# A minibinder along the helix of a bZIP domain-containing protein

The starting design was a 94-residue minibinder that lay with three of its helices against a helical stretch of its target, a bZIP domain-containing protein from Planctomycetia. The target sequence may represent just one domain of that protein.

Target sequence: MIKVRRRVLRPQSSDAESRRHQRRLQKKQDQLTKERESLKRWMSRLKRAFHAMEKLQSKIARLERQVEQLEVEPTEIAPE

Starting design: SDDEFERLFERFVRLIESGASPEAIREALRALARYFRREFERTVRLLMEVYGMSEEEARRFLRDAFARFFGLAAKLPGPAKEIGEKYLDEFKRL

The binder's second helix covered one end of the site, around the target's Glu35, Leu39 and Trp42. Its first and third helices flanked the middle, around the target's Ala49, Phe50 and Met53, and a loop after the third helix reached the far end, at the target's Leu56, Gln57 and Ile60.

All the structures and binding effects here came from calculation rather than experiment. Each trial introduced one or two mutations into the binder and was compared with the working design, meaning the best one found up to that point.

## The second helix and the ends of the site

Trial 1 made Phe36Leu + Glu49Arg, and predicted binding was stronger. The binder's Glu49 had sat close to the target's Glu35, one negative charge beside another. Arginine packed against that glutamate and formed a salt bridge with it. On the same binder helix, Phe36 had only grazed the target's Leu46, whereas the new leucine rested on the target's Trp42.

The surroundings adjusted too: the binder's Tyr35 traded its hydrogen bond to Trp42 for packing, and its Phe61 and Leu62 lost their contacts. Turning repulsion into attraction was an appealing explanation, but the leucine may have contributed as well. Both mutations entered the working design.

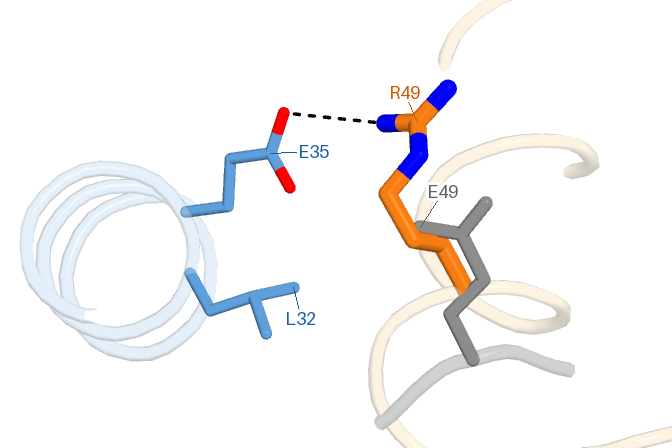
Glu49Arg is shown with the target's Leu32 and Glu35, with the old side chain in gray, the new one in orange and target residues in blue. In every panel, a dashed line is a polar contact in that particular model; the text counts only contacts that most of the models share.

Trial 2, Thr43Phe + Leu76Tyr, was predicted to be severely damaging. The binder's Thr43 had both packed on the target's Trp42 and hydrogen-bonded to it, while its Leu76 had lain against the target's Leu56 and Gln57. The variant could not be placed reliably on the target. Phenylalanine removed a hydroxyl and added bulk beside Trp42, and tyrosine brought a polar tip to a largely nonpolar patch. Either could have been responsible, and neither was kept.

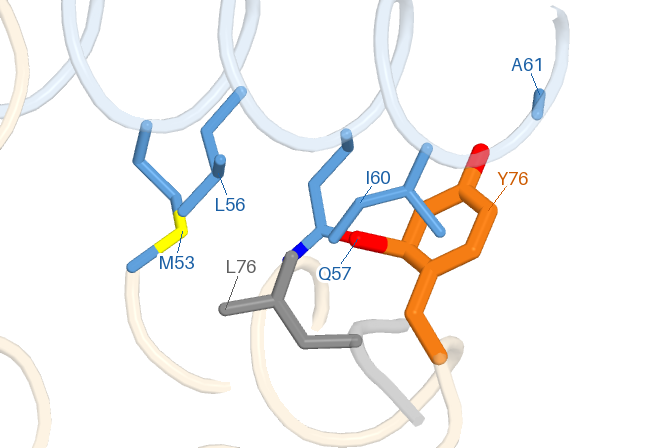
Leu76Tyr is shown with the target's Met53, Leu56, Gln57, Ile60 and Ala61.

## Around the target's Phe50 and Met53

In trial 3, the calculation strongly disfavored Phe69Ser. From the binder's third helix, Phe69 had pressed against the target's Phe50 and Met53, and with serine there the complex no longer had a dependable arrangement. This mutation came alone, so the effect could be assigned to it. A small polar side chain probably left a hollow where the ring had covered two large hydrophobic residues. Phe69 stayed.

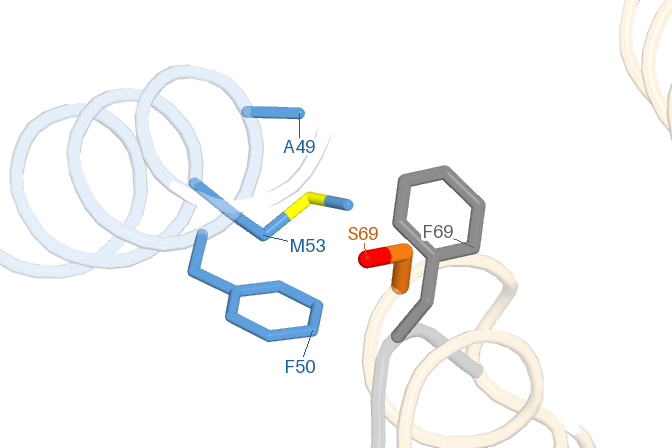
Phe69Ser is shown with the target's Ala49, Phe50 and Met53, with the variant laid onto the earlier design's pose.

Trial 4 combined Asp2Asn + Phe9Leu, which was predicted to be harmless. The binder's Asp2 had made a backbone hydrogen bond to the target's Arg45, and asparagine held no lasting contact. The binder's Phe9 had spanned the target's Ala49, Ala52 and Met53, while the smaller leucine reached only Ala49. However, the binder's Phe69 now touched Ala49 too, and its Leu72 packed on the target's Glu54, which may have offset the losses. With no clear gain, the working design was unchanged.

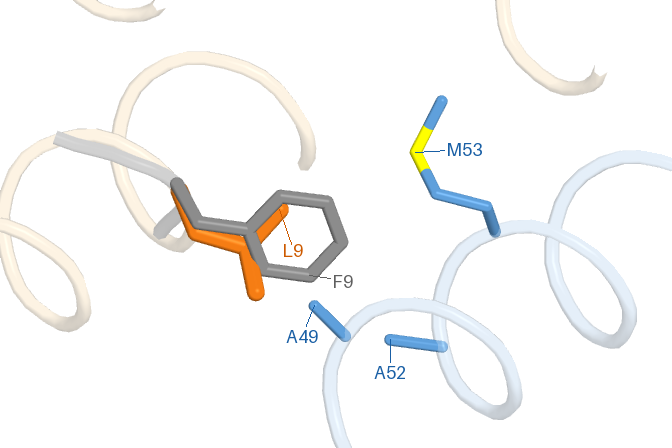
Phe9Leu is shown with the target's Ala49, Ala52 and Met53.

With Lys75Leu in trial 5, predicted binding was much weaker. The lysine, at the end of the binder's third helix, had packed against the target's Gln57, and the leucine variant found no convincing placement. Lysine offers a flexible chain with a water-friendly tip, which might suit a polar neighbor better than leucine does. Still, that modest contact did not explain so large an effect. The mutation was dropped.

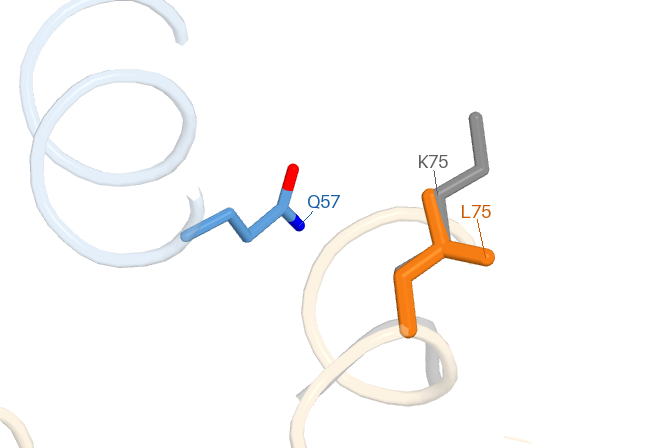
Lys75Leu is shown with the target's Gln57.

Trial 6 introduced Phe12Val + Ala65Ser, a pair predicted to be very harmful. The binder's Phe12 had rested on the target's Met53, and its Ala65 had lain at the fringe of the target's Leu46 and Phe50. Afterward, the way the chains met was uncertain. Valine took away hydrophobic bulk, and serine put a hydroxyl near nonpolar side chains. Either might also have unsettled the binder's own fold, and both were discarded.

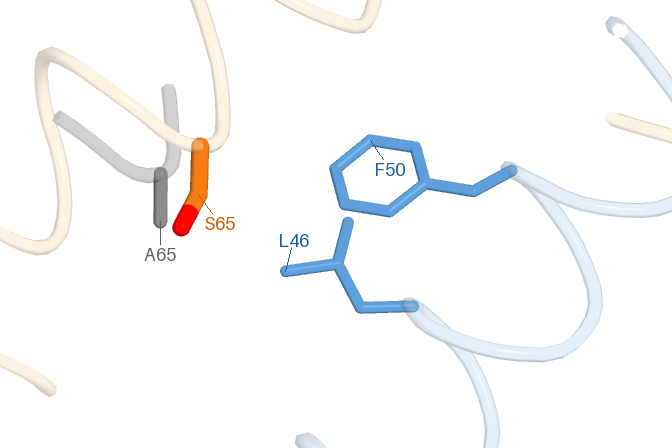
Ala65Ser is shown with the target's Leu46 and Phe50.

## The flanks near the target's Leu39 and Leu56

Trial 7, Val13Leu + Tyr51Glu, was favored by the calculation. The binder's Val13 had packed on the target's Leu56, whereas leucine only brushed Ala52, Met53 and Leu56. The binder's Tyr51 had packed on the target's Leu39, which glutamate hardly reached.

Elsewhere, the binder's Phe61 regained the target's Met43, Phe69 picked up Ala49 and Leu72 picked up Glu54, while the binder's Phe12, Leu46 and Lys75 each gave up some packing. The new side chains' own contacts did not account for the improvement, so a small resettling of the whole interface was one possibility. Both mutations were carried forward.

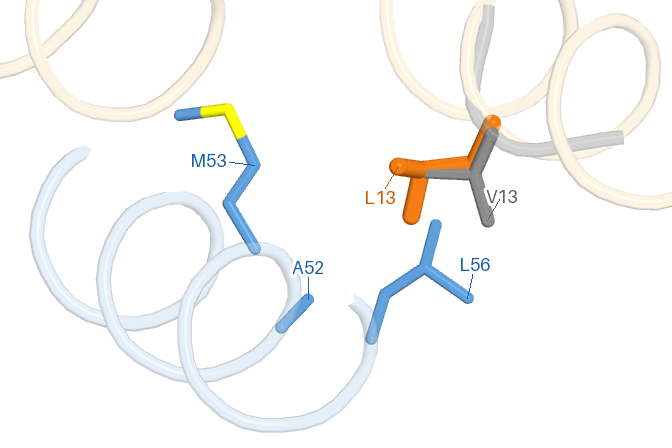
Val13Leu is shown with the target's Ala52, Met53 and Leu56.

For Leu46Glu + Leu47Ala, in trial 8, predicted binding was weaker. These neighbors on the binder's second helix had packed on the target's Glu35 and Leu39, respectively, and both replacements made only glancing contact. The binder's Val50 also slipped off Leu39, and its Phe69 off the target's Phe50, although its Glu39 gained contact with Trp42. Uncovering Leu39 and bringing a negative charge back near Glu35 were both plausible costs. The two leucines were retained.

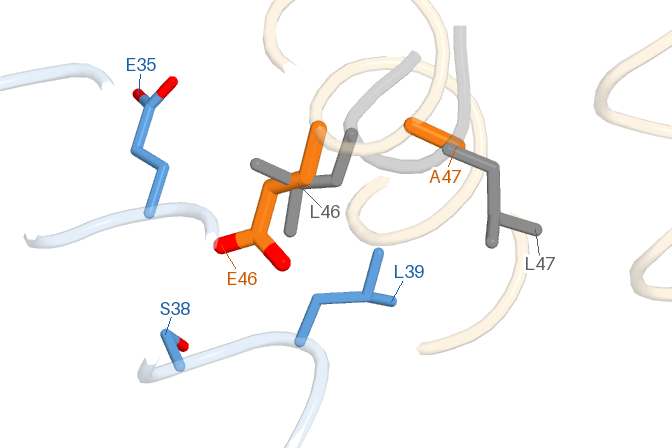
Leu46Glu + Leu47Ala is shown with the target's Glu35, Ser38 and Leu39.

## Along the target's Trp42 to Met53 stretch

Trial 9 made Tyr35Met + Leu72Asn and was predicted to be harmful. Methionine at binder position 35 scarcely met the target's Trp42, where tyrosine had packed. The binder's Leu72 had covered the target's Phe50, Met53 and Glu54, but the more polar asparagine kept only Met53. New salt bridges from the binder's Asp2 and Glu6 to the target's Arg45 apparently did not repay the lost packing. The pair was set aside.

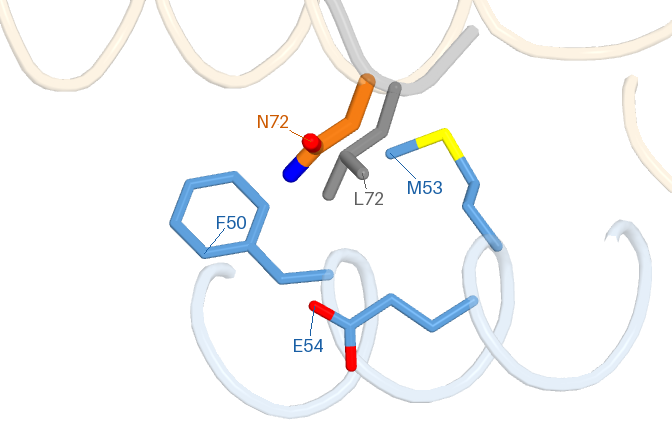
Leu72Asn is shown with the target's Phe50, Met53 and Glu54.

The calculation heavily disfavored Asp2Gln + Phe5Leu in trial 10. The binder's Asp2 had supplied its backbone hydrogen bond to the target's Arg45, and its Phe5 had nestled among the target's Trp42, Arg45, Leu46 and Ala49. No trustworthy complex emerged for the variant. Since a variant lacking Asp2 had been tolerated in trial 4, suspicion fell more on the missing ring, though glutamine could not be cleared. Neither mutation was adopted.

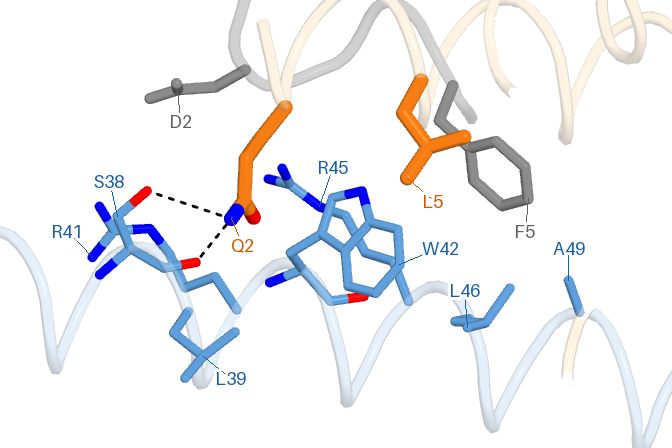
Asp2Gln + Phe5Leu is shown with target residues including Arg41, Trp42, Arg45, Leu46 and Ala49.

In trial 11, Phe5Leu + Glu6Met, predicted binding was far weaker. Besides replacing the same ring, this pair removed the charge with which the binder's Glu6 had formed a salt bridge to the target's Arg48. The binder's position was again unresolved. Phe5Leu was common to both trials, which strengthened the case against it without isolating it. The working design stood.

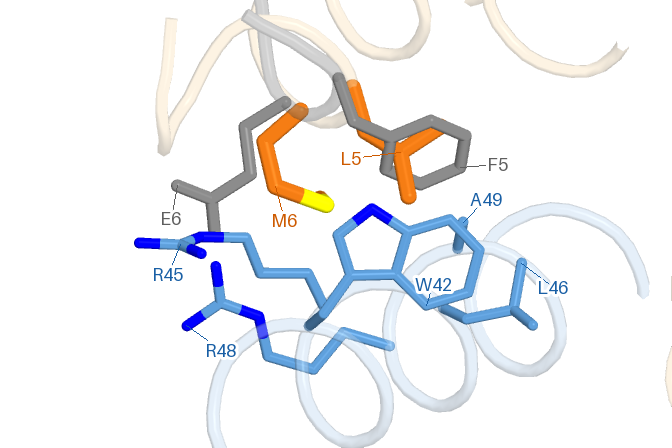
Phe5Leu + Glu6Met is shown with the target's Trp42, Arg45, Leu46, Arg48 and Ala49.

Trial 12 tested Phe9Tyr + Phe12Tyr, which was predicted to be highly damaging. The binder's Phe9 had covered the target's Ala49, Ala52 and Met53, while its Phe12 by now only skimmed Met53. The variant had no reliable fit to the target. Each mutation added just a hydroxyl, but burying one without a hydrogen-bond partner is costly, and room may have been short. Which position mattered more remained open, and both phenylalanines stayed.

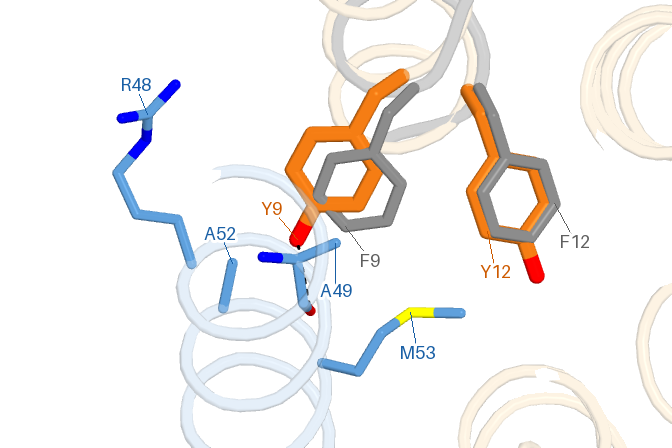
Phe9Tyr + Phe12Tyr is shown with the target's Arg48, Ala49, Ala52 and Met53.

## The loop near the target's Ile60

Leu76Phe, in trial 13, was predicted to be advantageous. In the working design, this loop leucine had touched the target's Met53, Leu56 and Gln57. Phenylalanine kept those contacts and extended to Ile60, while the binder's Leu72 gained a backbone hydrogen bond to Gln57. The larger nonpolar surface probably filled this end of the site more completely.

The result also cast light on trial 2. A ring could fit here, so the trouble there more likely came from tyrosine's hydroxyl or from Thr43Phe. Phe76 joined the working design.

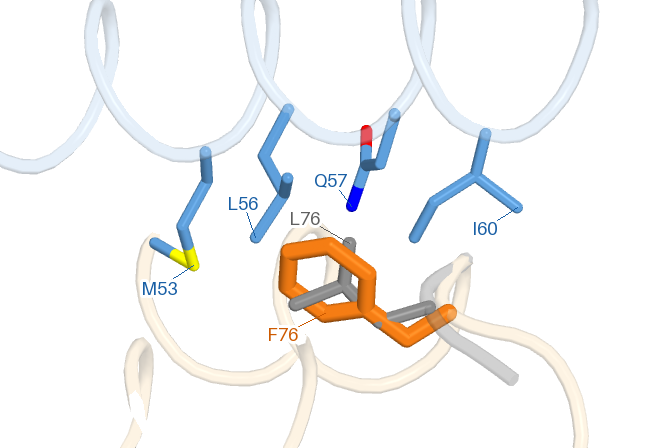
Leu76Phe is shown with the target's Met53, Leu56, Gln57 and Ile60.

Trial 14, Leu72Glu + Phe76Leu, was disfavored by the calculation. Glutamate at binder position 72 preserved the packing on the target's Phe50 and Met53 and added a further hydrogen bond to Gln57. Back at binder position 76, leucine lost Met53 and Ile60. The salt bridge from the binder's Arg68 to the target's Glu54 also disappeared, perhaps disturbed by the new negative charge. Undoing the previous gain could have explained the outcome, so the glutamate's own effect was unclear. The pair was not kept.

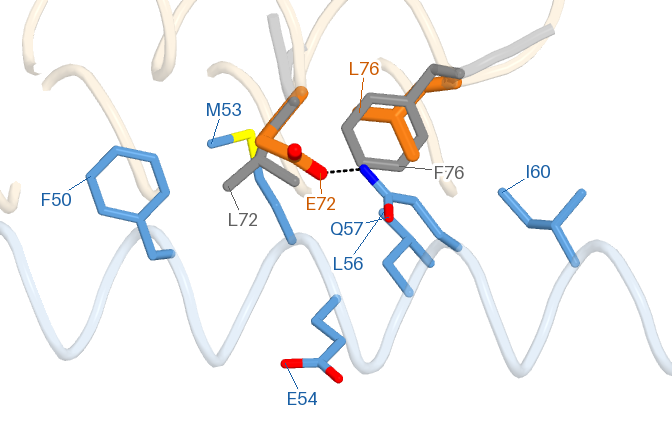
Leu72Glu + Phe76Leu is shown with the target's Phe50, Met53, Glu54, Leu56, Gln57 and Ile60.

## The fourth helix and the first

Trial 15 made Leu88Tyr, and predicted binding was essentially unchanged. This position on the binder's fourth helix had no stable contact with the target as either residue, which probably explained the indifference. A salt bridge between the binder's Glu17 and the target's Lys59 vanished without evident cost. The working design kept its leucine.

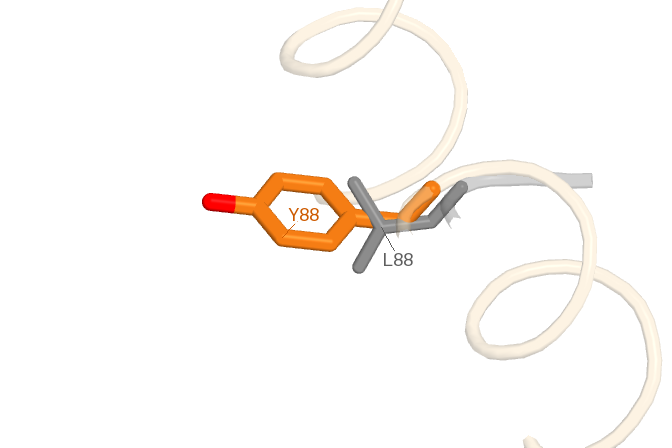
Leu88Tyr is shown with no target residue close enough to be drawn.

Phe5Ile, in trial 16, was predicted to be severely harmful. The binder's Phe5 had been packing on the target's Trp42, Arg45 and Ala49, and with isoleucine the binding arrangement became uncertain. This time the position had been changed alone. Together with the two leucine variants, it suggested that hydrophobicity was not enough, and that the site wanted the reach and flat face of an aromatic ring. Phe5 remained.

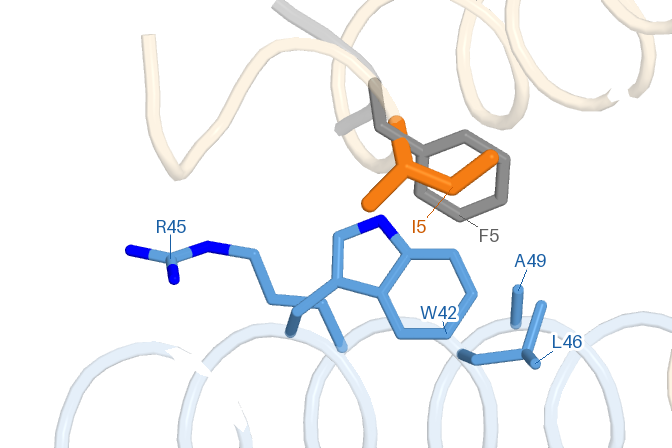
Phe5Ile is shown with the target's Trp42, Arg45, Leu46 and Ala49.

Trial 17 paired Leu13Met + Tyr35Leu and was predicted to be tolerated. Methionine at binder position 13 packed on the target's Ala52, Met53 and Leu56, which leucine had only brushed. Meanwhile, leucine at binder position 35 lost the tyrosine's contact with the target's Trp42. The two effects may have canceled, or both may have been small. The latter would point to Leu72Asn as the larger cost in trial 9. Neither mutation was carried forward.

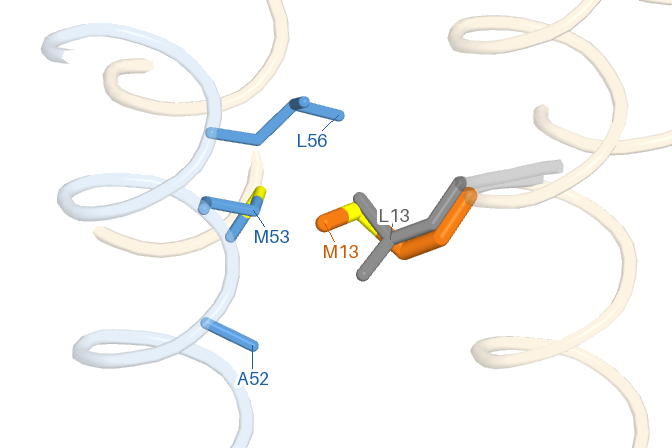
Leu13Met is shown with the target's Ala52, Met53 and Leu56.

## What the target wanted

The best design overall came from trial 13 and carried Val13Leu + Phe36Leu + Glu49Arg + Tyr51Glu + Leu76Phe. Its predicted binding was much stronger than that of the starting design, and its interface was modeled with confidence.

Final design: SDDEFERLFERFLRLIESGASPEAIREALRALARYLRREFERTVRLLMRVEGMSEEEARRFLRDAFARFFGLAAKFPGPAKEIGEKYLDEFKRL

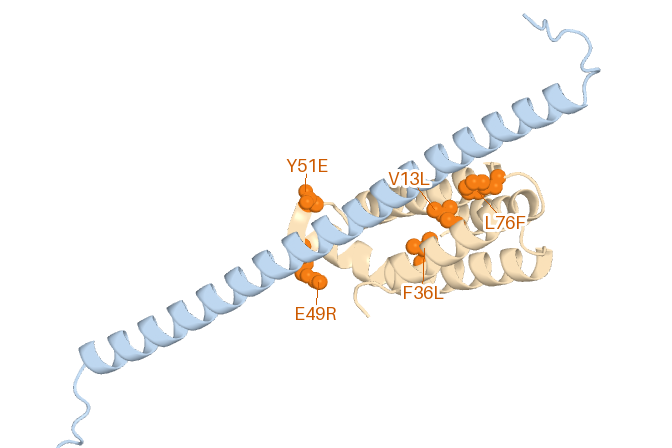
The whole final complex is shown with the target in pale blue, the binder in pale orange and the side chains that differ from the start as orange spheres.

The predictions favored hydrophobic cover along the target helix, with phenylalanine at three binder positions: Phe5 against the target's Trp42, Arg45 and Ala49, Phe69 against Phe50 and Met53, and Phe76 across Met53, Leu56, Gln57 and Ile60. Single mutations supported each of these, and another supported keeping the binder's Lys75, for less clear reasons.

Paired mutations gave more tentative support to keeping the binder's Leu46 and Leu47 by the target's Glu35 and Leu39, its Thr43 by Trp42, and its Phe12 and Leu72 near Met53. Binder position 9 appeared to accept phenylalanine or leucine. At the edge of the site, the predictions leaned toward complementary charge, particularly the binder's Arg49 opposite the target's Glu35.

The calculations disfavored replacing the ring at binder position 5 or 69 with a smaller side chain. They also generally went against variants that put polar groups into the hydrophobic middle of the interface or an acid beside the target's Glu35, even when new hydrogen bonds or salt bridges appeared elsewhere.